The starting design was a 65-residue minibinder that laid two helices against a DUF547 domain-containing protein from Hymenobacter.

Target sequence: MNNLFSSIKRWATFLTLVLICDLPVPVAAQQAPATDVITAKTTAFLHKYVNKEGKVNYAGIKRSPAQLNELQQAIAAFDVTKAEMADQYAFYLNAYNVLVIGEIVAHYPLQSVQDMPGFFNRTQLEVGREQLTLDQIENDKLRNIYADPRLHFALVCGTNSCPRLSRTAYVGKNLFVQLNDQAKFVLLDPAYVKVDEARQEVKLPEIFKWYEADFSTATKPGVMFVNQFRKDARVPTWYAVDYQPYNWGLNDQK

Starting binder: MSEEREVQKFKVELEKRHIKKFIEYIEKKLKSGKPVTKEELRKYLKKLRLSIKIYREELRELEAM

Computed backbone of the complex, before any changes:
């Protein structure tokens, strides 16, 4: 037996014996990130209750809430301090979307998230062993750490003017690709970015107005951000920018 | 003049902003009076290295145009 191949086999045998003999082993070397479990449960939940148009079957979840309840408990108990920064980013993106759905289900039926006073800025939600509002998750755990405007297309606040909710959970190791794909999907949708060539005008979703600083630089307007994702359909930068009226209606399947 | 090049310049500017904001976040954590653990520092450095790698890739793409 050669020395390198024998060493690899002995290392594999050592790990097996340690588990059998109940010897202490460094926790970081033996355990996958707990985000893997939450990620898999989130994808299964989204696949079941979110259609291809990004609408949520809130009534169906309310009738059979066990899957949501289990996912909410996993989100609440998760120790974020043990995750890498990319896994923390993915965790809070997924948690925001699940917790929005959870709050809507708890008050369903309703016509709008505006029917829930303090939904964004006062309601305390259990996430990562903390009590946070939706605004605190978005700002304190996401925008202020990562400064990544693509998060605005990943966070879905339960309205018809929100981006279409992804049916697949975000994953730390794939996050850069997933956020790019979501941004392309959203920003190429002619219902979401409305270009009027005859009027030389573009109508953007109101989030581009609310979060203008996220989408622009000191020297370049937010339409340049949109154009990163519209290679074959770029908006001329001299077009007048206007904003679509916000539709606070629930993103309900029914 | 190329719209492709101007979009690539914007990507480079955004990645510089990401790095700056993350450094400011770390500085705020250090000023809070709560100690930063060695493990937290390792995670911050790993993210910062990834952000610098992305910045270099975007800058190289711009220079090739």
């Amino acid at each position: 037996m050669n020395n390198l191949f024998s060493s690899i086999k002995r290392w594999a045998t050592f790990l097996t014996l340690v588990l059998i003999c109940d010897l202490p082993v460094p926790v970081a070397a033996q355990q996958a990130p707990a985000t893997d479990v939450i990620t898999a449960k989130t994808t299964a939940f989204l696949h079941k209750y979110v259609n291809k148009e990004g609408k949520v079957n809130y009534a169906g979840i309310k009738r059979s809430p066990a899957q949501l309840n289990e996912l909410q408990q996993a989100i609440a108990a998760f120790d974020v301090t043990k995750a890498e920064m990319a896994d923390q980013y993915a965790f809070y993106l997924n948690a925001y979307n699940v917790l929005v759905i959870g709050e809507i289900v708890a008050h369903y039926p309703l016509q709008s998230v505006q029917d829930m006073p303090g939904f964004f800025n006062r309601t305390q939600l259990e996430v990562g062993r903390e009590q946070l509002t939706l605004d605190q998750i978005e700002n304190d755990k996401l925008r202020n750490i990562y400064a990544d405007p693509r998060l605005h297309f990943a966070l879905v606040c339960g309205t018809n003017s929100c981006p279409r909710l992804s049916r697949t959970a975000y994953v730390g190791k794939n996050l850069f690709v997933q956020l790019n794909d979501q941004a392309k999907f959203v920003l190429l949708d002619p219902a979401y970015v409305k270009v009027d060539e005859a009027r030389q005008e573009v109508k953007l979703p109101e989030i581009f107005k609310w979060y203008e600083a996220d989408f622009s630089t000191a020297t370049k307007p937010g339409v340049m951000f949109v154009n990163q994702f519209r290679k074959d359909a770029r908006v001329p930068t001299w077009y007048a920018v206007d904003y679509q009226p916000y539709n606070w209606g629930l993103n309900d399947q029914k | 003049m190329s719209e492709e090049r101007e979009v690539q310049k914007f990507k480079v500017e955004l990645e510089k902003r990401h790095i700056k904001k993350f450094i400011e976040y770390i500085e705020k954590k250090l000023k809070s009076g709560k100690p930063v653990t060695k493990e937290e520092l390792r995670k911050y450095l790993k993210k910062l290295r990834l952000s610098i790698k992305i910045y270099r890739e975007e800058l190289r793409e711009l220079e090739a145009m």

All structures and binding outcomes here were computed, and none was measured. In the binder's first helix, Val7 and Phe10 sat around target Met224, Glu4 and Glu6 formed salt bridges, and Arg17 hydrogen-bonded to the target's backbone. Farther along, binder Phe22 met target Met85 and Ile145. The second helix ran past the target's Glu84, Met85 and Phe176. Each round was compared with the parent sequence, the best design up to that point.

## Round 1: F10Y

Binder Phe10 lay among target Ser216, Thr217, Lys220, Met224 and Phe225. With tyrosine there, computed binding went down sharply, and the edit was dropped. The variant could not be placed reliably, so no contacts explained why the added hydroxyl fared badly in this sequence.

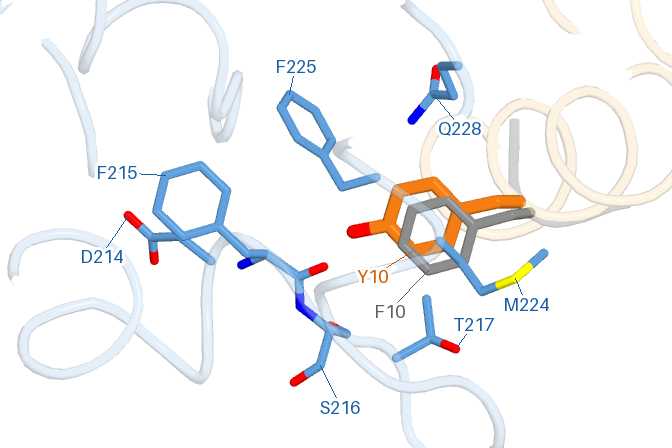
F10Y overlaid on the parent's pose, with the old side chain gray, the new one orange, and target residues including Thr217, Met224 and Phe225 blue. The close-ups each come from a single predicted structure, whose polar contacts are dashed; the description keeps to bonds found in a majority of the models.

## Round 2: E13W/H18W

Binder Glu13 hydrogen-bonded to target Thr217 and Thr219, while binder His18 bonded to the backbone of target Ala147 and touched Asp148. The double tryptophan variant was expected to be a much weaker binder and was discarded. No dependable complex emerged. Lost hydrogen bonds or excess bulk at either position may have been responsible.

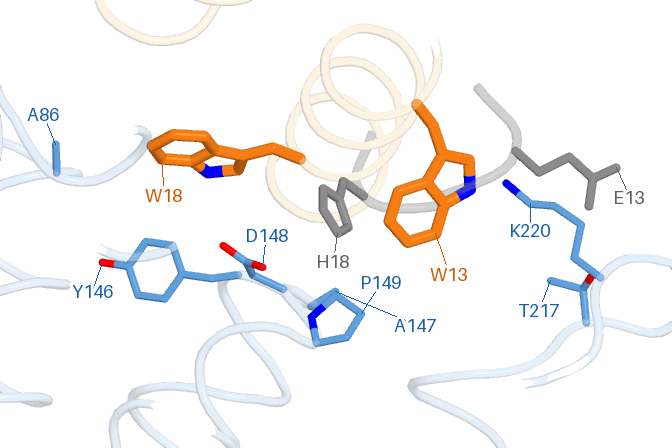
E13W/H18W beside target Tyr146, Ala147, Asp148 and Thr217.

## Round 3: K46R

Binder Lys46 only grazed target Glu84. Arginine left computed binding about level, and the parent sequence stayed. The new side chain formed a salt bridge with Glu84 while binder Arg42 lost its own, so one pairing probably just replaced another.

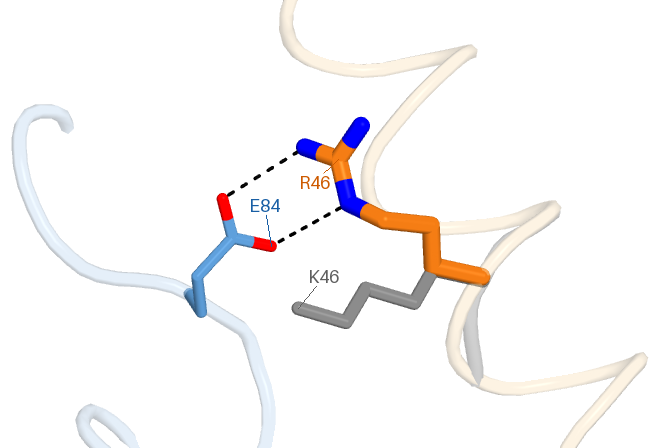
K46R and target Glu84, with the old binder overlaid on the new pose.

## Round 4: F10Y/S51L

Binder Phe10 occupied the site by target Met224 and Phe225, whereas binder Ser51 had no consistent target partner. With both replaced, computed binding went up, and this variant became the parent sequence.

The binder settled differently, and its Tyr10 hydrogen-bonded to the backbone of target Phe215 while keeping the ring against Met224 and Phe225. Binder Leu51 made no lasting target contact, yet it was the only difference from round 1. Leucine favors helices more than serine does and may have steadied an arrangement that accommodated tyrosine. S51L was not tried alone, so the tyrosine's own contribution remained uncertain.

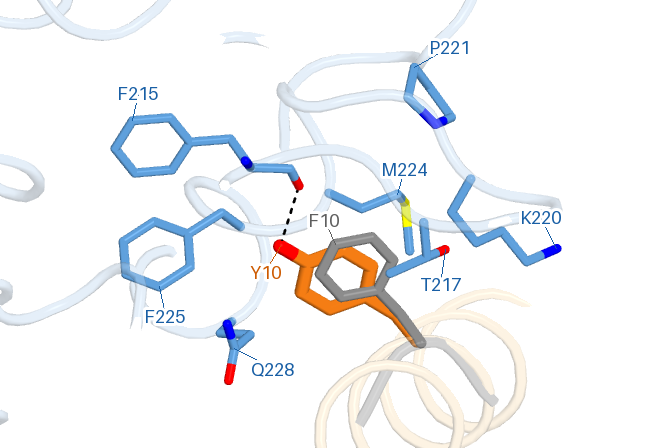
F10Y near target Phe215, Met224 and Phe225, with the old binder overlaid on the new pose.

## Round 5: E4Y

Binder Glu4 formed a salt bridge with target Arg234. Tyrosine sent computed binding far down and was not kept. It merely brushed target Lys231, and binder Glu13 lost its hydrogen bond to target Thr217. A negative charge near Arg234 probably helped hold this end of the helix.

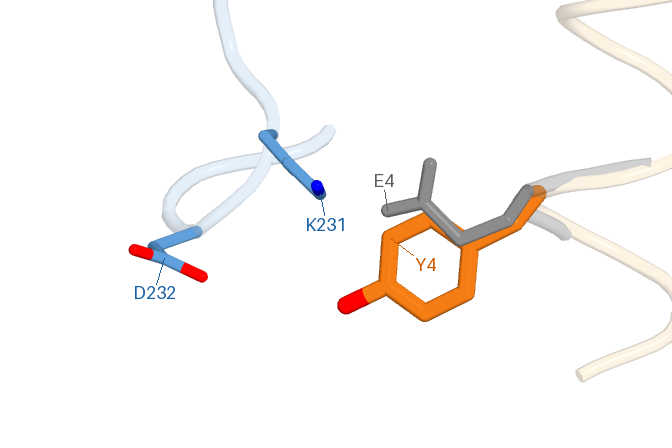
E4Y near target Lys231 and Asp232, with the old binder overlaid on the new pose.

## Round 6: Y10M

Binder Tyr10 bonded to the backbone of target Phe215, with its ring against Met224 and Phe225. The methionine variant was expected to bind far more weakly, so tyrosine stayed. Its position on the target was unresolved. Methionine is hydrophobic but flexible, and likely could not stand in for a flat, rigid ring.

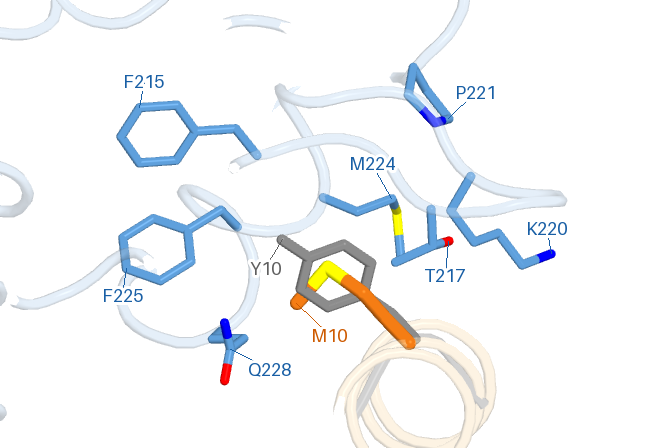
Y10M overlaid on the parent's pose, among target Phe215, Met224 and Phe225.

## Round 7: F22Q

Binder Phe22 rested against target Met85 and Ile145. Computed binding went down steeply with glutamine, and the edit was rejected. The prediction gave no trustworthy placement, but a polar amide was plausibly a poor match for these greasy side chains.

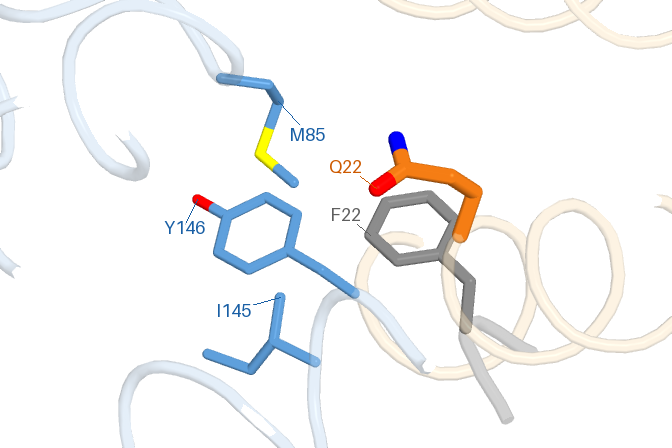
F22Q beside target Met85, Ile145 and Tyr146.

## Round 8: Y10T

Threonine replaced binder Tyr10, which had reached target Phe215, Met224 and Phe225. A much weaker binder was expected, and the parent sequence stood. No convincing bound arrangement was found. The short, branched side chain presumably could neither fill the site nor carry its hydroxyl as far.

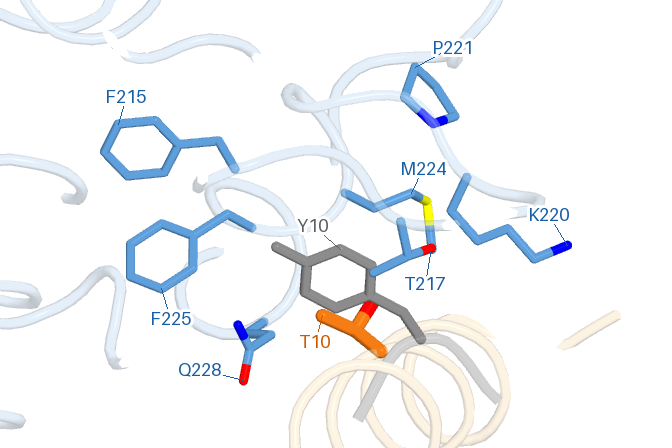
Y10T overlaid on the parent's pose, near target Phe215, Thr217 and Phe225.

## Round 9: F22I/K47I

Binder Phe22 touched target Met85 and Ile145, and binder Lys47 lay along target Met85 and Tyr146. With isoleucine at both positions, computed binding hardly moved, and neither edit was carried forward.

The binder repositioned, with its Ile22 against target Ile145 and Tyr146 and its Ile47 against target Met85 and Phe176. Position 22 seemed to need hydrophobicity more than a ring, although a gain from one edit could have masked a loss from the other.

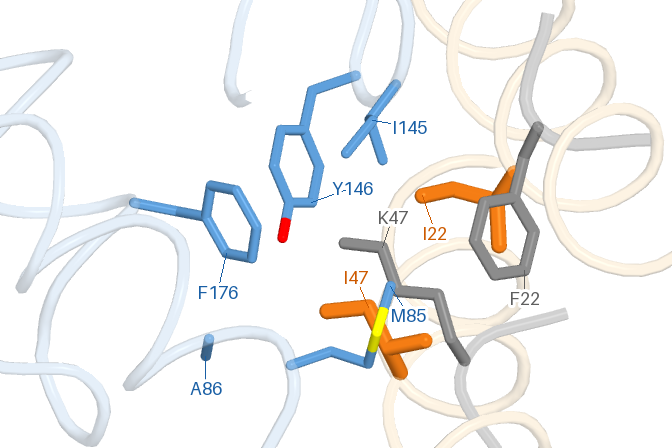
F22I/K47I with target Met85, Ile145, Tyr146 and Phe176.

## Round 10: Y10V/Y25W

Binder Tyr10 filled the site around target Phe215, Met224 and Phe225, while binder Tyr25 leaned on target Ile145. Together the edits drove computed binding far down and were dropped. In an altered pose, binder Val10 reached only target Met224, while binder Trp25 touched target Met85 and Ile145. Losing the ring at position 10 was the likelier cause given rounds 6 and 8, though the edits were not separated.

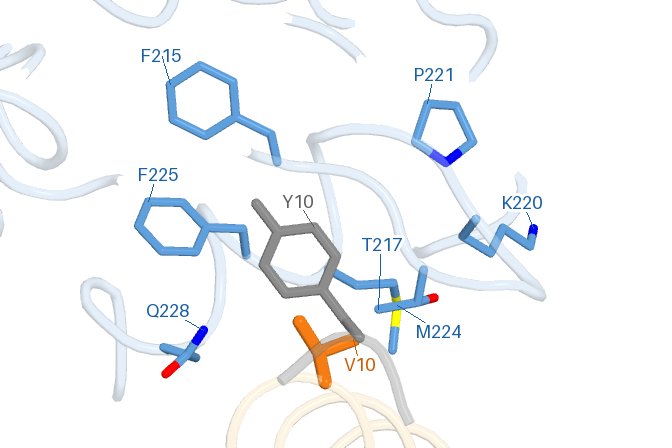
Y10V among target Phe215, Met224 and Phe225.

## Round 11: E3D/K21H

Binder Glu3 had only glancing contact with target Arg234, and binder Lys21 lay against target Asn144 and Ala147. The variant was expected to be a far weaker binder and was set aside. It could not be positioned with any certainty. Both side chains became shorter, but the contacts did not explain so large a loss.

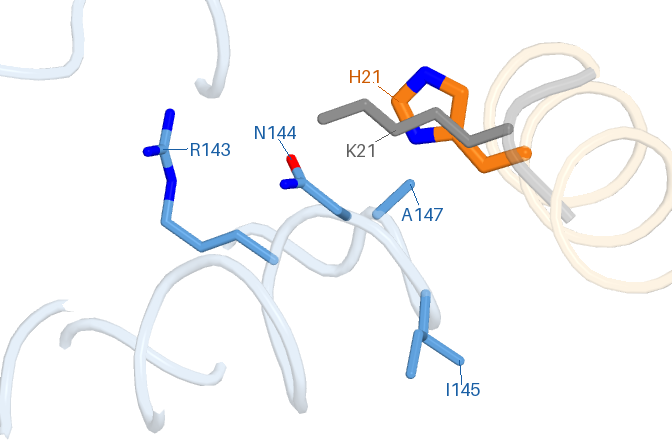
K21H beside target Arg143, Asn144, Ile145 and Ala147.

## Round 12: L14A/K47S

Binder Leu14 touched target Thr217, and binder Lys47 touched target Met85 and Tyr146. Computed binding went down heavily when both were trimmed, leaving the parent sequence in place. No reliable complex was predicted. The smaller side chains may have left gaps under either helix or both.

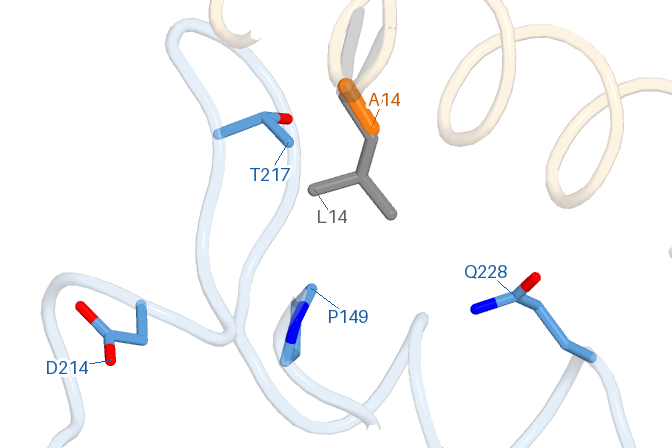
L14A overlaid on the parent's pose, near target Pro149, Asp214 and Thr217.

## Round 13: K43R

Binder Lys43 hydrogen-bonded to the backbone of target Thr81 and Ala83 and rested against Ala83 and Glu84. The arginine variant was expected to bind about equally well and was not adopted. It reproduced those contacts, suggesting that either long, positive side chain could serve.

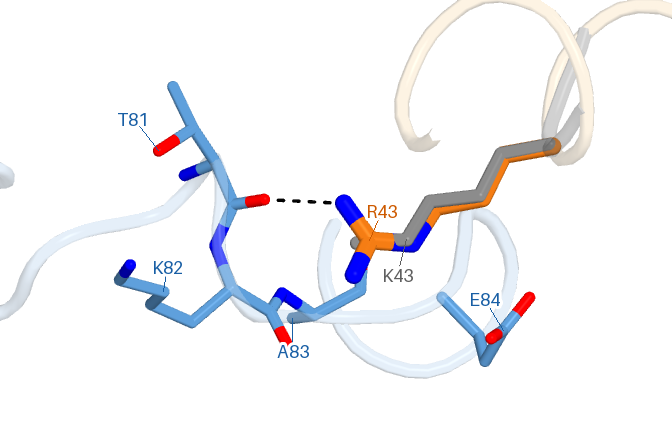
K43R near target Thr81, Ala83 and Glu84, with the old binder overlaid on the new pose.

## Round 14: K46S

In the parent sequence, binder Lys46 now formed a salt bridge with target Glu84. Computed binding was essentially unchanged with serine, and lysine was retained. Serine had no persistent target contact, so the bridge apparently mattered little, in keeping with round 3.

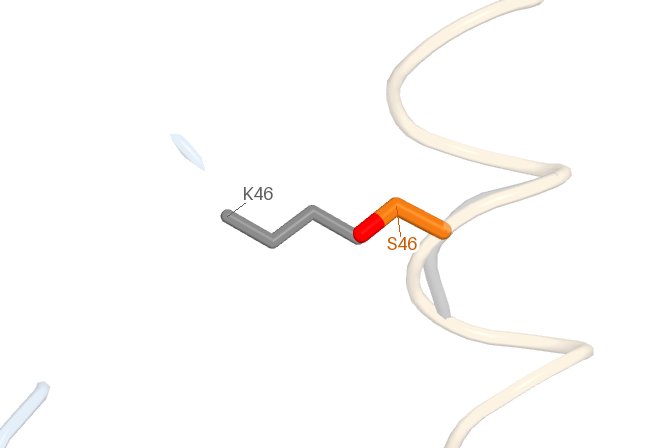
K46S with the old binder overlaid on the new pose and no target residue near enough to draw.

## Round 15: K47F

Binder Lys47 stretched along target Met85 and Tyr146. With phenylalanine, computed binding went up, and the edit joined the parent sequence. The ring kept those partners and added target Ala86 and Phe176, while binder Leu50, Leu51 and Ile54 also closed against Phe176. Some first-helix contacts were lost, but replacing a charge with a ring probably more than compensated by completing a hydrophobic cluster.

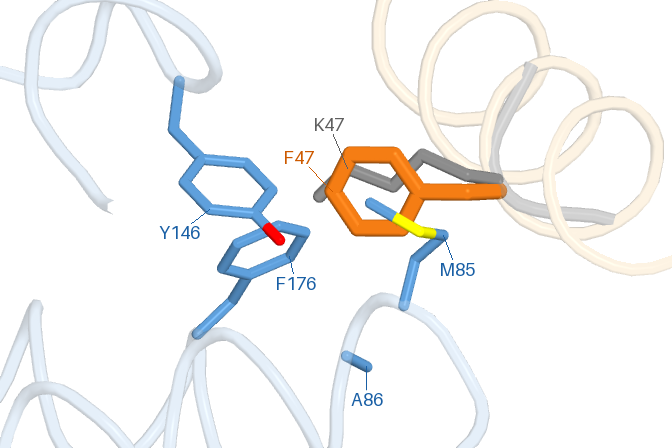
K47F among target Met85, Ala86, Tyr146 and Phe176, with the old binder overlaid on the new pose.

## Round 16: E4D/K38R

Binder Glu4 paired with target Arg234, while binder Lys38 had no regular target contact. Computed binding stayed about the same, and neither edit was kept. Binder Asp4 preserved the salt bridge, and binder Arg38 only skimmed target Cys21. Alongside round 5, this suggested that charge mattered more than length at position 4.

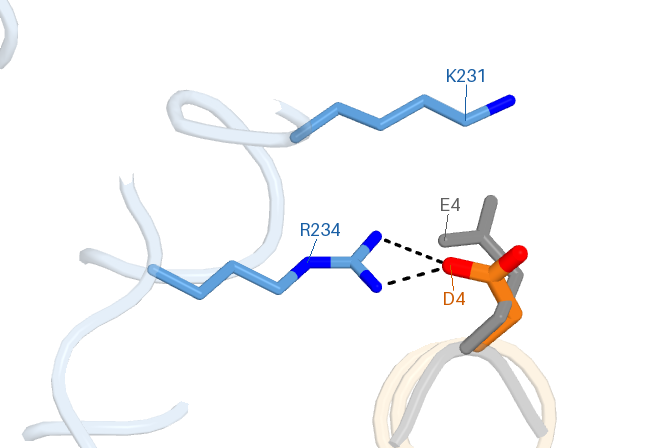
E4D beside target Lys231 and Arg234.

## The best design and what the predictions favored

The best design came from round 15 and carried F10Y/K47F/S51L. Its interface was predicted with confidence, and it was expected to be a much stronger binder than the starting design.

Final binder: MSEEREVQKYKVELEKRHIKKFIEYIEKKLKSGKPVTKEELRKYLKFLRLLIKIYREELRELEAM

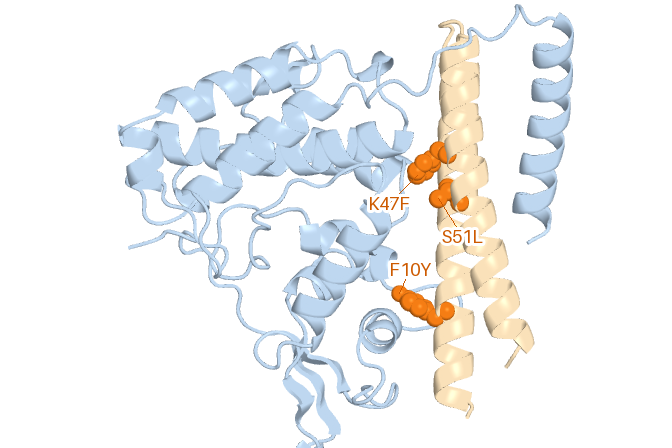
The final complex, with the target pale blue, the binder pale orange and the F10Y/K47F/S51L side chains as orange spheres.

The predictions favored a ring at binder position 10, against target Met224 and Phe225. Tyrosine also reached the backbone of target Phe215, but fared well only with binder Leu51. On the second helix, they favored binder Phe47 between target Met85, Tyr146 and Phe176, supported by binder Leu50, Leu51 and Ile54. Binder position 22 appeared to need a hydrophobic side chain facing target Ile145, and position 4 an acidic one facing target Arg234. Lysine and arginine both suited position 43, and position 46 was tolerant.

The predictions argued against non-aromatic residues at binder position 10, glutamine at 22 and tyrosine in place of the acid at 4. They also disfavored E13W/H18W, E3D/K21H and L14A/K47S, though these were tested only as pairs.